Mutating a minibinder against a Methanobrevibacter MarR regulator

The target was a MarR family transcriptional regulator from Methanobrevibacter, possibly just one domain of it. The site was a largely helical surface of hydrophobic side chains interspersed with polar and charged ones.

Target sequence: MKFKRVVEYHGYDRFVEIVYTLHKNTKIYLNRTLSQYNLTGLQTLCLLIMYEQKDISQQELADLLFLTKSAVTQVTKKLEDEEYITKTKSKTDGRQYVLNLTKKGKAIIPKLENILKEWEESIGIDKADNDFIENITELADNSIELNKK

The starting binder had 66 residues and met this surface with two helices: DSAEDRAFALIFVYMAYKYYKEAKKEGKKDKKKIIKRIKVLLVLAILDLLGSLIAEILKEIKKKKN

Co-folded model of the target and the binder:
């Protein structure tokens, strides 16, 4: 990871700048690359979840995404209109709809996963320094030990 | 939109979940590298949520100046 090539960070107050820079640039990159398929980050996440969980209800999806059912209804309607998903009535509860990927929806999953993989490789997640993780682990261990005293 | 900002953090959790499933299949030879990726992705998810909060705070400060 090479912070110095693009942004030079200074001192301990730089943590806020680093976090903001990471968020902003990740959002720019992923939104740009996902837009080639006319998908937002939220729409992409919905498709990935449906790929992993067949017959997920709108309420279950809302719970996973920390969204209202109304917000999920809006996002899934757009995905249905684009023919990425189908809505069908639940066999166990006729008041619920369950969501599944169409053939088009399944076909785009590898492409979305490739975008995520290319991003991961490009920013150097496999080369990331372990020191931050180790420091947080030590704080967690100390917290456990504090409760033993 | 805060939901869209949260989506990317949850995408990082999804990526970590995929690596977790891969680690269960691979046996133990390559687990160390996969576990590192999982840890980094989960940290990035947390940092992305903090970054979206920072972005919202900065946006509100700008509104008050105008």
């Amino acid at each position: 990871m090479k912070f110095k090539r693009v942004v030079e960070y200074h001192g301990y107050d730089r943590f806020v700048e680093i976090v903001y820079t990471l968020h902003k640039n990740t959002k720019i990159y992923l939104n740009r690359t996902l837009s080639q398929y006319n998908l937002t980050g939220l729409q992409t996440l919905c498709l990935l979840i449906m790929y992993e969980q067949k017959d997920i209800s709108q309420q279950e999806l809302a719970d996973l995404l920390f969204l209202t059912k109304s917000a999920v209804t809006q996002v899934t309607k757009k995905l249905e209109d684009e023919e990425y998903i189908t809505k069908t009535k639940s066999k166990t509860d006729g008041r619920q709809y369950v969501l599944n990927l169409t053939k088009k929806g399944k076909a785009i999953i590898p492409k979305l996963e490739n975008i995520l993989k290319e991003w991961e490789e490009s920013i150097g997640i496999d080369k990331a320094d372990n020191d931050f993780i180790e420091n947080i682990t030590e704080l967690a261990d100390n917290s456990i030990e504090l409760n033993k005293k | 939109d805060s939901a869209e900002d949260r989506a990317f953090a949850l995408i990082f959790v999804y990526m970590a979940y995929k690596y977790y499933k891969e680690a269960k299949k691979e046996g133990k030879k390559d687990k160390k590298k996969i576990i590192k990726r999982i840890k980094v992705l989960l940290v990035l998810a947390i940092l992305d949520l903090l970054g979206s909060l920072i972005a919202e705070i900065l946006k509100e400060i700008k509104k008050k100046k105008n």

All structures and changes in binding were computed, and none was measured. Each round mutated the parent sequence, meaning the best binder up to that point.

Round 1 introduced F8Y, L10F and V40I. Binder F8 had rested against target K27, L30, N31 and G41, L10 against target L45, L65 and F66, and V40 against target I125 and A128. For this variant, binding to the target probably improved, and it became the parent sequence. Y8 reached target L34 and hydrogen bonded to N31, F10 kept the same hydrophobic neighbors, and I40 retained I125. The added hydroxyl and larger side chains may all have helped.

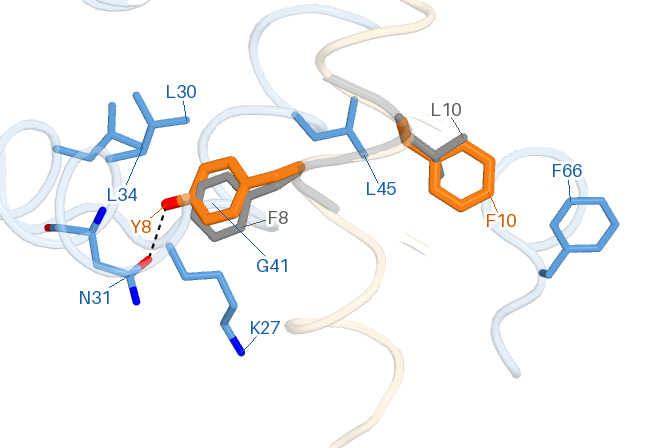
F8Y and L10F near target L30, N31, L45 and F66, with old side chains in gray, new ones in orange and target residues in blue. These views use one predicted model apiece and draw its polar contacts as dashes; a bond that most other predictions lack is treated as absent in the text.

Round 2 made I11M, Y17D, K18R and S52A. Binder I11 had contacted target G41, L45 and L116, and K18 had formed salt bridges with target E52 and E113. Binder Y17 and S52 only grazed target E52 and H23, respectively. Given these mutations, the model expected improved binding, and all were carried forward. M11 additionally reached target T44, R18 kept the salt bridges, and A52 changed little. Flexible methionine may have fitted better, perhaps offsetting the placement of D17 near the like charge of target E52.

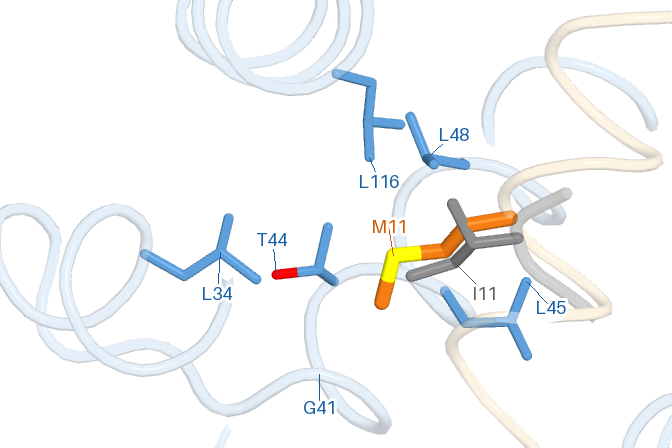
I11M among target G41, T44, L45 and L116.

Round 3 paired A7G with L44S. Binder A7 had sat against target G41 and L45, while L44 lightly brushed target L22, W119, I123 and I125. For the binder carrying both, association was predicted to be strongly disfavored relative to the parent sequence, which was kept. The complex could not be modelled reliably. Glycine may have loosened the first helix, and serine removed hydrophobic bulk from the second.

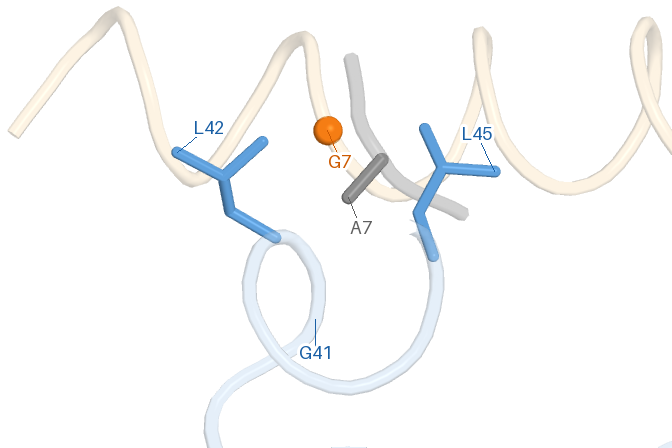
A7G beside target G41, L42 and L45.

Round 4 combined E4Q, D5N, R6E and Y19E. Binder E4 had hydrogen bonded to target T40 and the L42 backbone, and D5 had paired with target K27. Binder R6 bonded to the target backbone at L65 and F66, and Y19 to target E120. Binding probably deteriorated sharply, so the variant was dropped. No dependable placement emerged. Disrupted polar contacts at the start of the helix, or an acid facing target E120, could have been responsible.

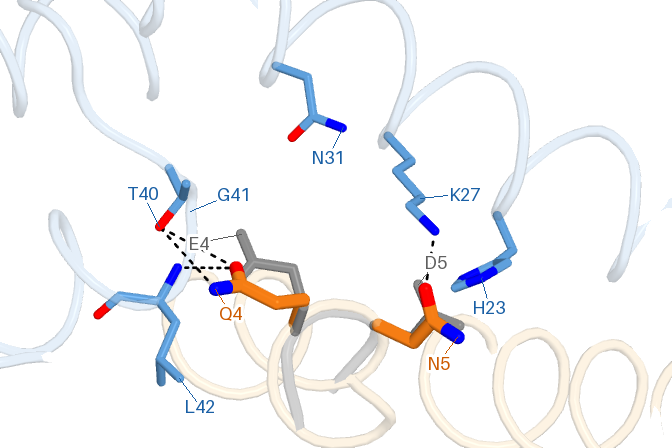
E4Q and D5N near target H23, K27, T40 and L42.

Round 5 tested R6K, Y19E and L44Q, replacing the binder's backbone-bonding arginine, its tyrosine at target E120 and its leucine near target I125. The model expected greatly diminished binding, and the parent sequence stayed. K6 and E19 made no lasting contact. Q44 touched target I125, but binder R37 and L41 lost it. Lysine may have been a poor substitute for arginine's broad hydrogen-bonding group, and E19 may have been repelled by target E120.

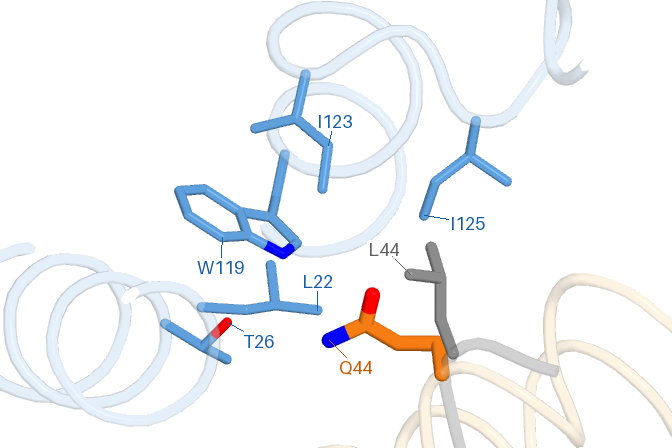
L44Q near target L22, W119, I123 and I125.

Round 6 made F10G and L50N. Binder F10 had covered target L45, L65 and F66, and L50 had lain against target F15 and V19. Association was predicted to be heavily disfavored, and neither mutation was kept. G10 hardly reached L45, and N50 had no stable partner. Each helix had given up a hydrophobic contact, which likely explained the decline.

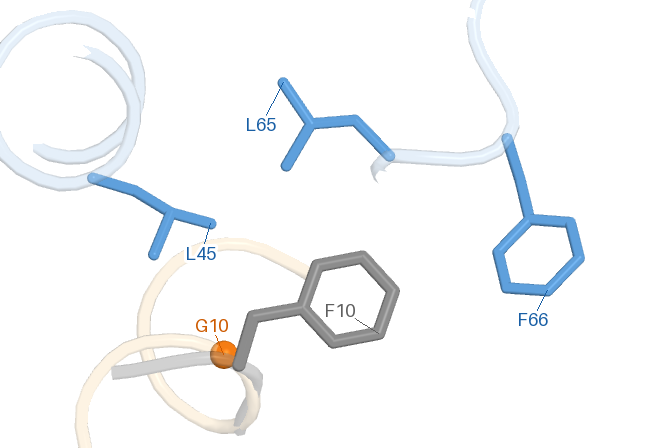
F10G facing target L45, L65 and F66.

Round 7 introduced Y8K and I54M. Binder Y8 had touched target T26, K27 and L30 and bonded to N31, while I54 met target V16, V19 and Y20. Binding probably deteriorated greatly, leaving the parent sequence in place. K8 still bonded to N31 but lost T26 and K27, and M54 lost Y20. The hydrogen bond alone apparently was not enough, and lysine also put positive charge near target K27.

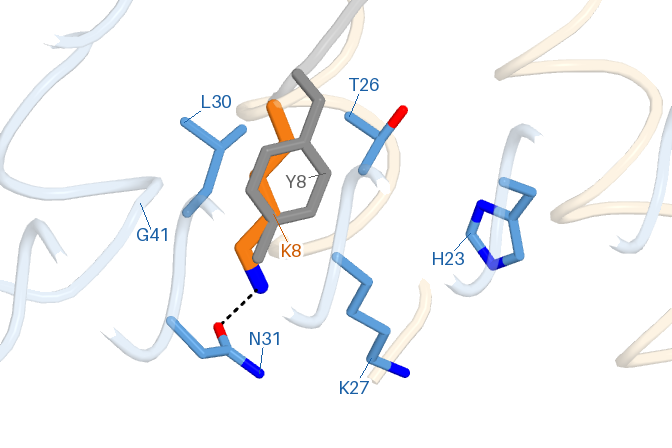
Y8K among target T26, K27, L30 and N31.

Round 8 combined Y19K and L44F. Binder Y19 had both leaned on and bonded to target E120, while L44 had only skimmed its hydrophobic neighbors. The model expected much weaker binding, and the variant was set aside. K19 formed a salt bridge with E120, and F44 contacted target I125 and F132. These attractive contacts did not explain the result, although binder R6, Y8 and R37 each lost a partner, suggesting a disturbed fit.

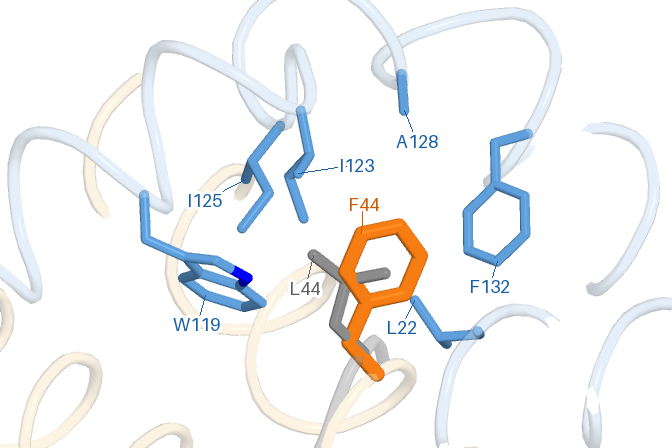
L44F near target W119, I125 and F132.

Round 9 made Y14V, Y19D, D48S and G51T. Binder Y14 had spanned target L48, E52 and E113, Y19 and D48 had bonded to target E120 and H23, respectively, and G51 lay loosely by target V19, Y20 and H23. Association was predicted to be far less favorable than for the parent sequence, which remained. The binder's position was uncertain. Losing both tyrosines was a plausible cause, as was crowding from T51.

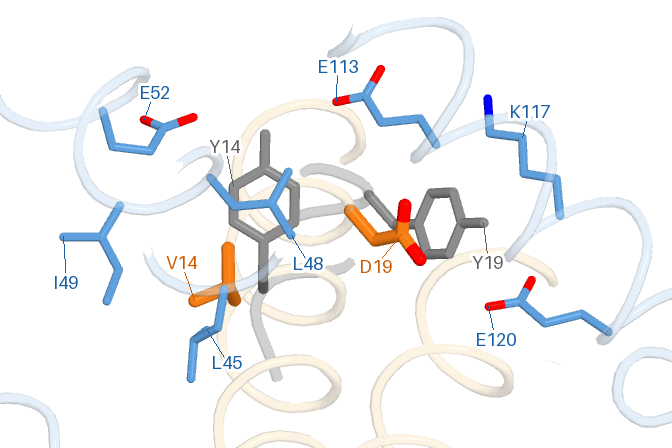
Y14V and Y19D near target L48, E52, E113 and E120.

Round 10 tested A7S, F12Y, R18K and A55R. Binder A7 had touched target G41 and L45, F12 target T26 and W119, and A55 target Y20. Binder R18 had bridged target E52 and E113. Binding probably deteriorated severely, and the set was discarded. S7 bonded to the target L42 backbone and Y12 to T26 and W119, but K18 lost E52 and R55 approached the positive target K27. Repulsion, or the cost of burying new hydroxyls, may have outweighed the added bonds.

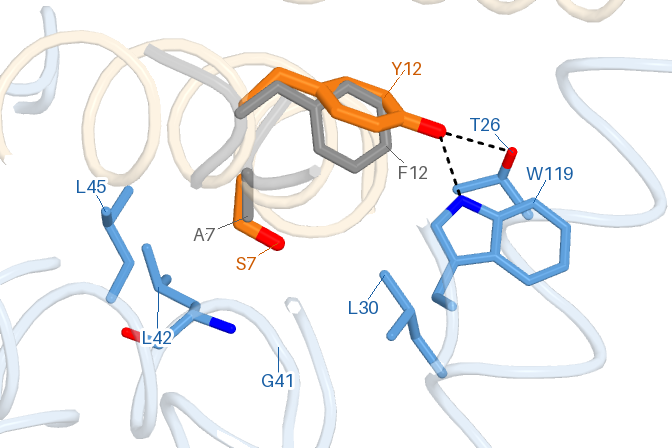
A7S and F12Y near target T26, G41, L42 and W119.

Round 11 introduced D5Y, Y14L, M15L and I54D. Binder D5 had paired with target K27, Y14 had bonded to target E113, M15 had touched target E113 and L116, and I54 target V16, V19 and Y20. The model expected far weaker binding, so nothing was carried forward. The binder shifted, leaving Y5 and L14 with only glancing contacts, L15 against target W119 and D54 without a partner. Aspartate likely suited that hydrophobic patch poorly, though several contacts were lost together.

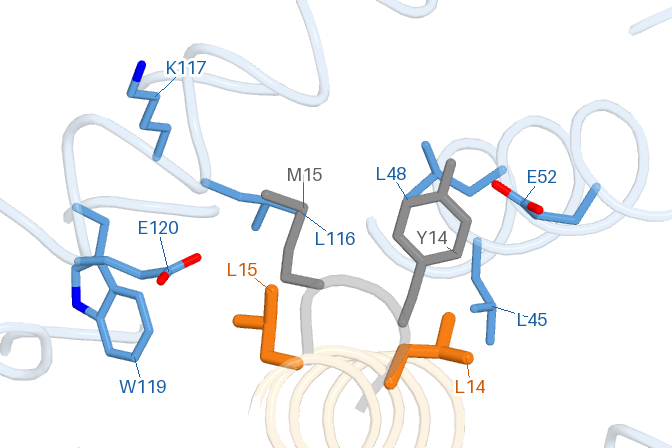
Y14L and M15L near target L45, L48, L116 and W119.

Round 12 made R18D, K39I, I40T and L50M. Binder R18 had paired with target E52 and E113, K39 had touched target I133, I40 target I125, and L50 target F15 and V19. Association was predicted to be strongly disfavored, and the parent sequence was retained. No trustworthy arrangement was found. Reversing the charge beside the target's glutamates was a likely contributor.

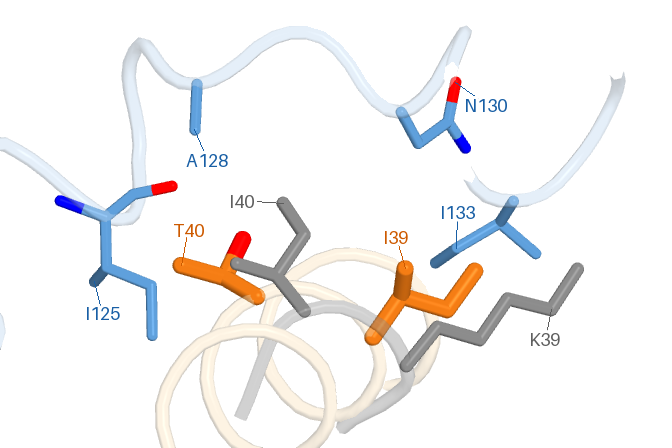
K39I and I40T near target I125, A128 and I133, with the variant laid onto the earlier design's pose.

Round 13 paired A7S with L58I. Binder A7 had contacted target G41 and L45, and L58 target Y20. Binding probably improved, and this variant became the parent sequence. Both new residues kept those partners. Binder Y8 gained target H23, while E4 traded its hydrogen bond to target T40 for simple contact and lost some packing against L42. The contacts did not clearly explain the gain, but the result suggested that A7S alone had not caused the decline in round 10.

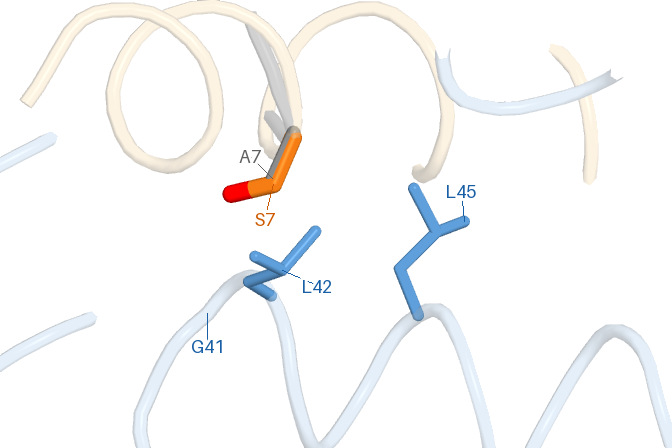
A7S next to target G41, L42 and L45.

Round 14 combined A3E, Y19Q, D48N and I54E. Binder A3 had touched target L67, Y19 and D48 had bonded to target E120 and H23, respectively, and I54 had covered target V16, V19 and Y20. The model expected greatly diminished binding, and the mutations were dropped. The complex could not be placed with confidence. Putting glutamates at two hydrophobic contacts may have been costly.

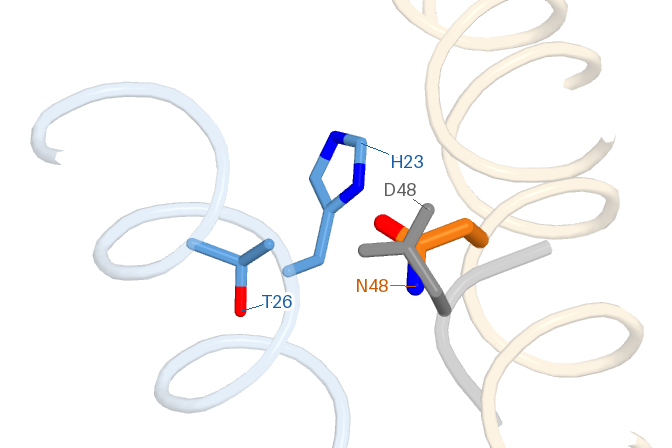
D48N near target H23 and T26.

Round 15 tested D5N, M11I, D48T and L53T. Binder D5 had paired with target K27, M11 had contacted target G41, T44, L45 and L116, and D48 had bonded to target H23. Binder L53 had no consistent partner. Association was predicted to be disfavored relative to the parent sequence, which was kept. I11 preserved methionine's contacts, but N5 made only a hydrogen bond to K27 and T48 merely brushed H23. Weaker polar pairing was a possible reason.

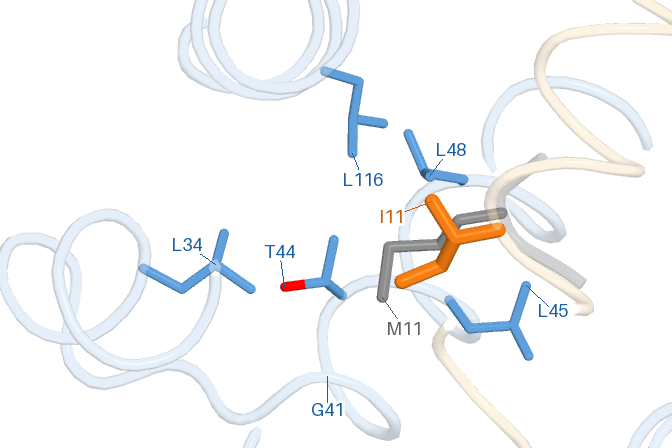
M11I surrounded by target G41, T44, L45 and L116.

Round 16 made E4A, Y8W, R18L and I40W. Binder E4 had bonded to the target backbone at G41 and L42, Y8 to target N31, and R18 had paired with target E113. Binder I40 touched target I125 and A128. Binding probably deteriorated sharply, and the variant was not kept. W8 reached target L34 and W40 reached target F132 and I133, but the polar bonds at binder positions 4, 8 and 18 vanished. Added bulk apparently could not replace them.

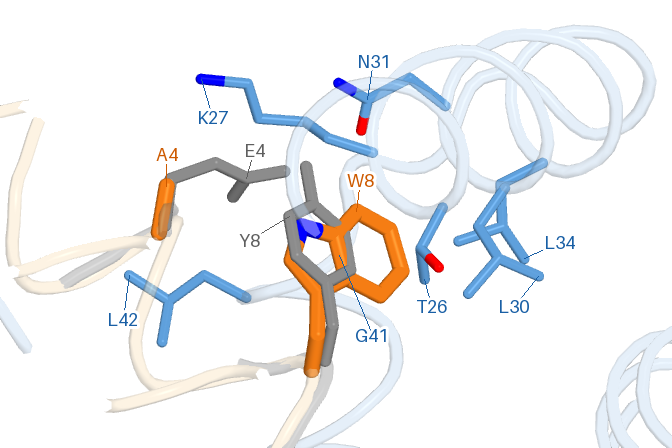
Y8W and E4A near target K27, L30, N31, G41 and L42.

The best design came from round 13 and carried A7S, F8Y, L10F, I11M, Y17D, K18R, V40I, S52A and L58I. It was predicted to bind far better than the start, with a confidently modelled interface.

Final sequence: DSAEDRSYAFMFVYMADRYYKEAKKEGKKDKKKIIKRIKILLVLAILDLLGALIAEIIKEIKKKKN

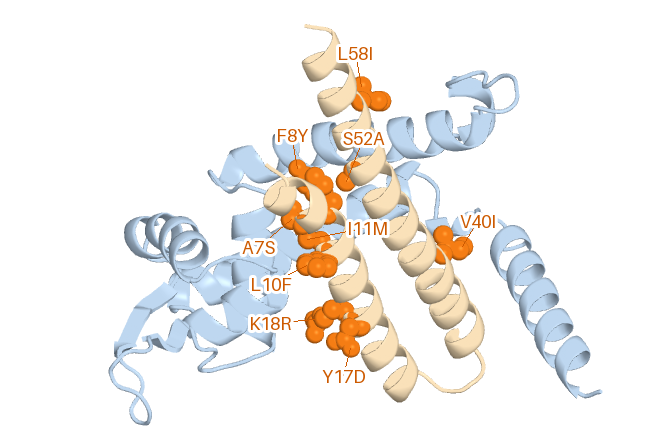
The whole final complex, with the target in pale blue, the binder in pale orange and side chains that differ from the start as orange spheres.

Because mutations always came in groups, preferences at single positions remained inferences. On the binder's first helix, the predictions favored a small alanine or serine at position 7, tyrosine at 8 by target L30 and N31, and hydrophobic F10, M11 and F12 against target L45, F66, L116 and W119. They also favored keeping binder E4 and R6 for the target backbone, D5 for target K27, Y14 and a positive residue at 18 for target E113, and Y19 for target E120.

On the second helix, they favored medium-sized aliphatic side chains: I40 and L44 toward target I125 and L22, and L50, I54 and I58 along target F15, V16, V19 and Y20. Binder D48 supplied a hydrogen bond to target H23. The predictions argued against new glycines at contact sites, polar residues on hydrophobic patches, acids at binder positions 18 and 19, and added positive charge near target K27. Every variant that replaced binder Y19 or L44 was predicted to bind far worse, even when it made new contacts.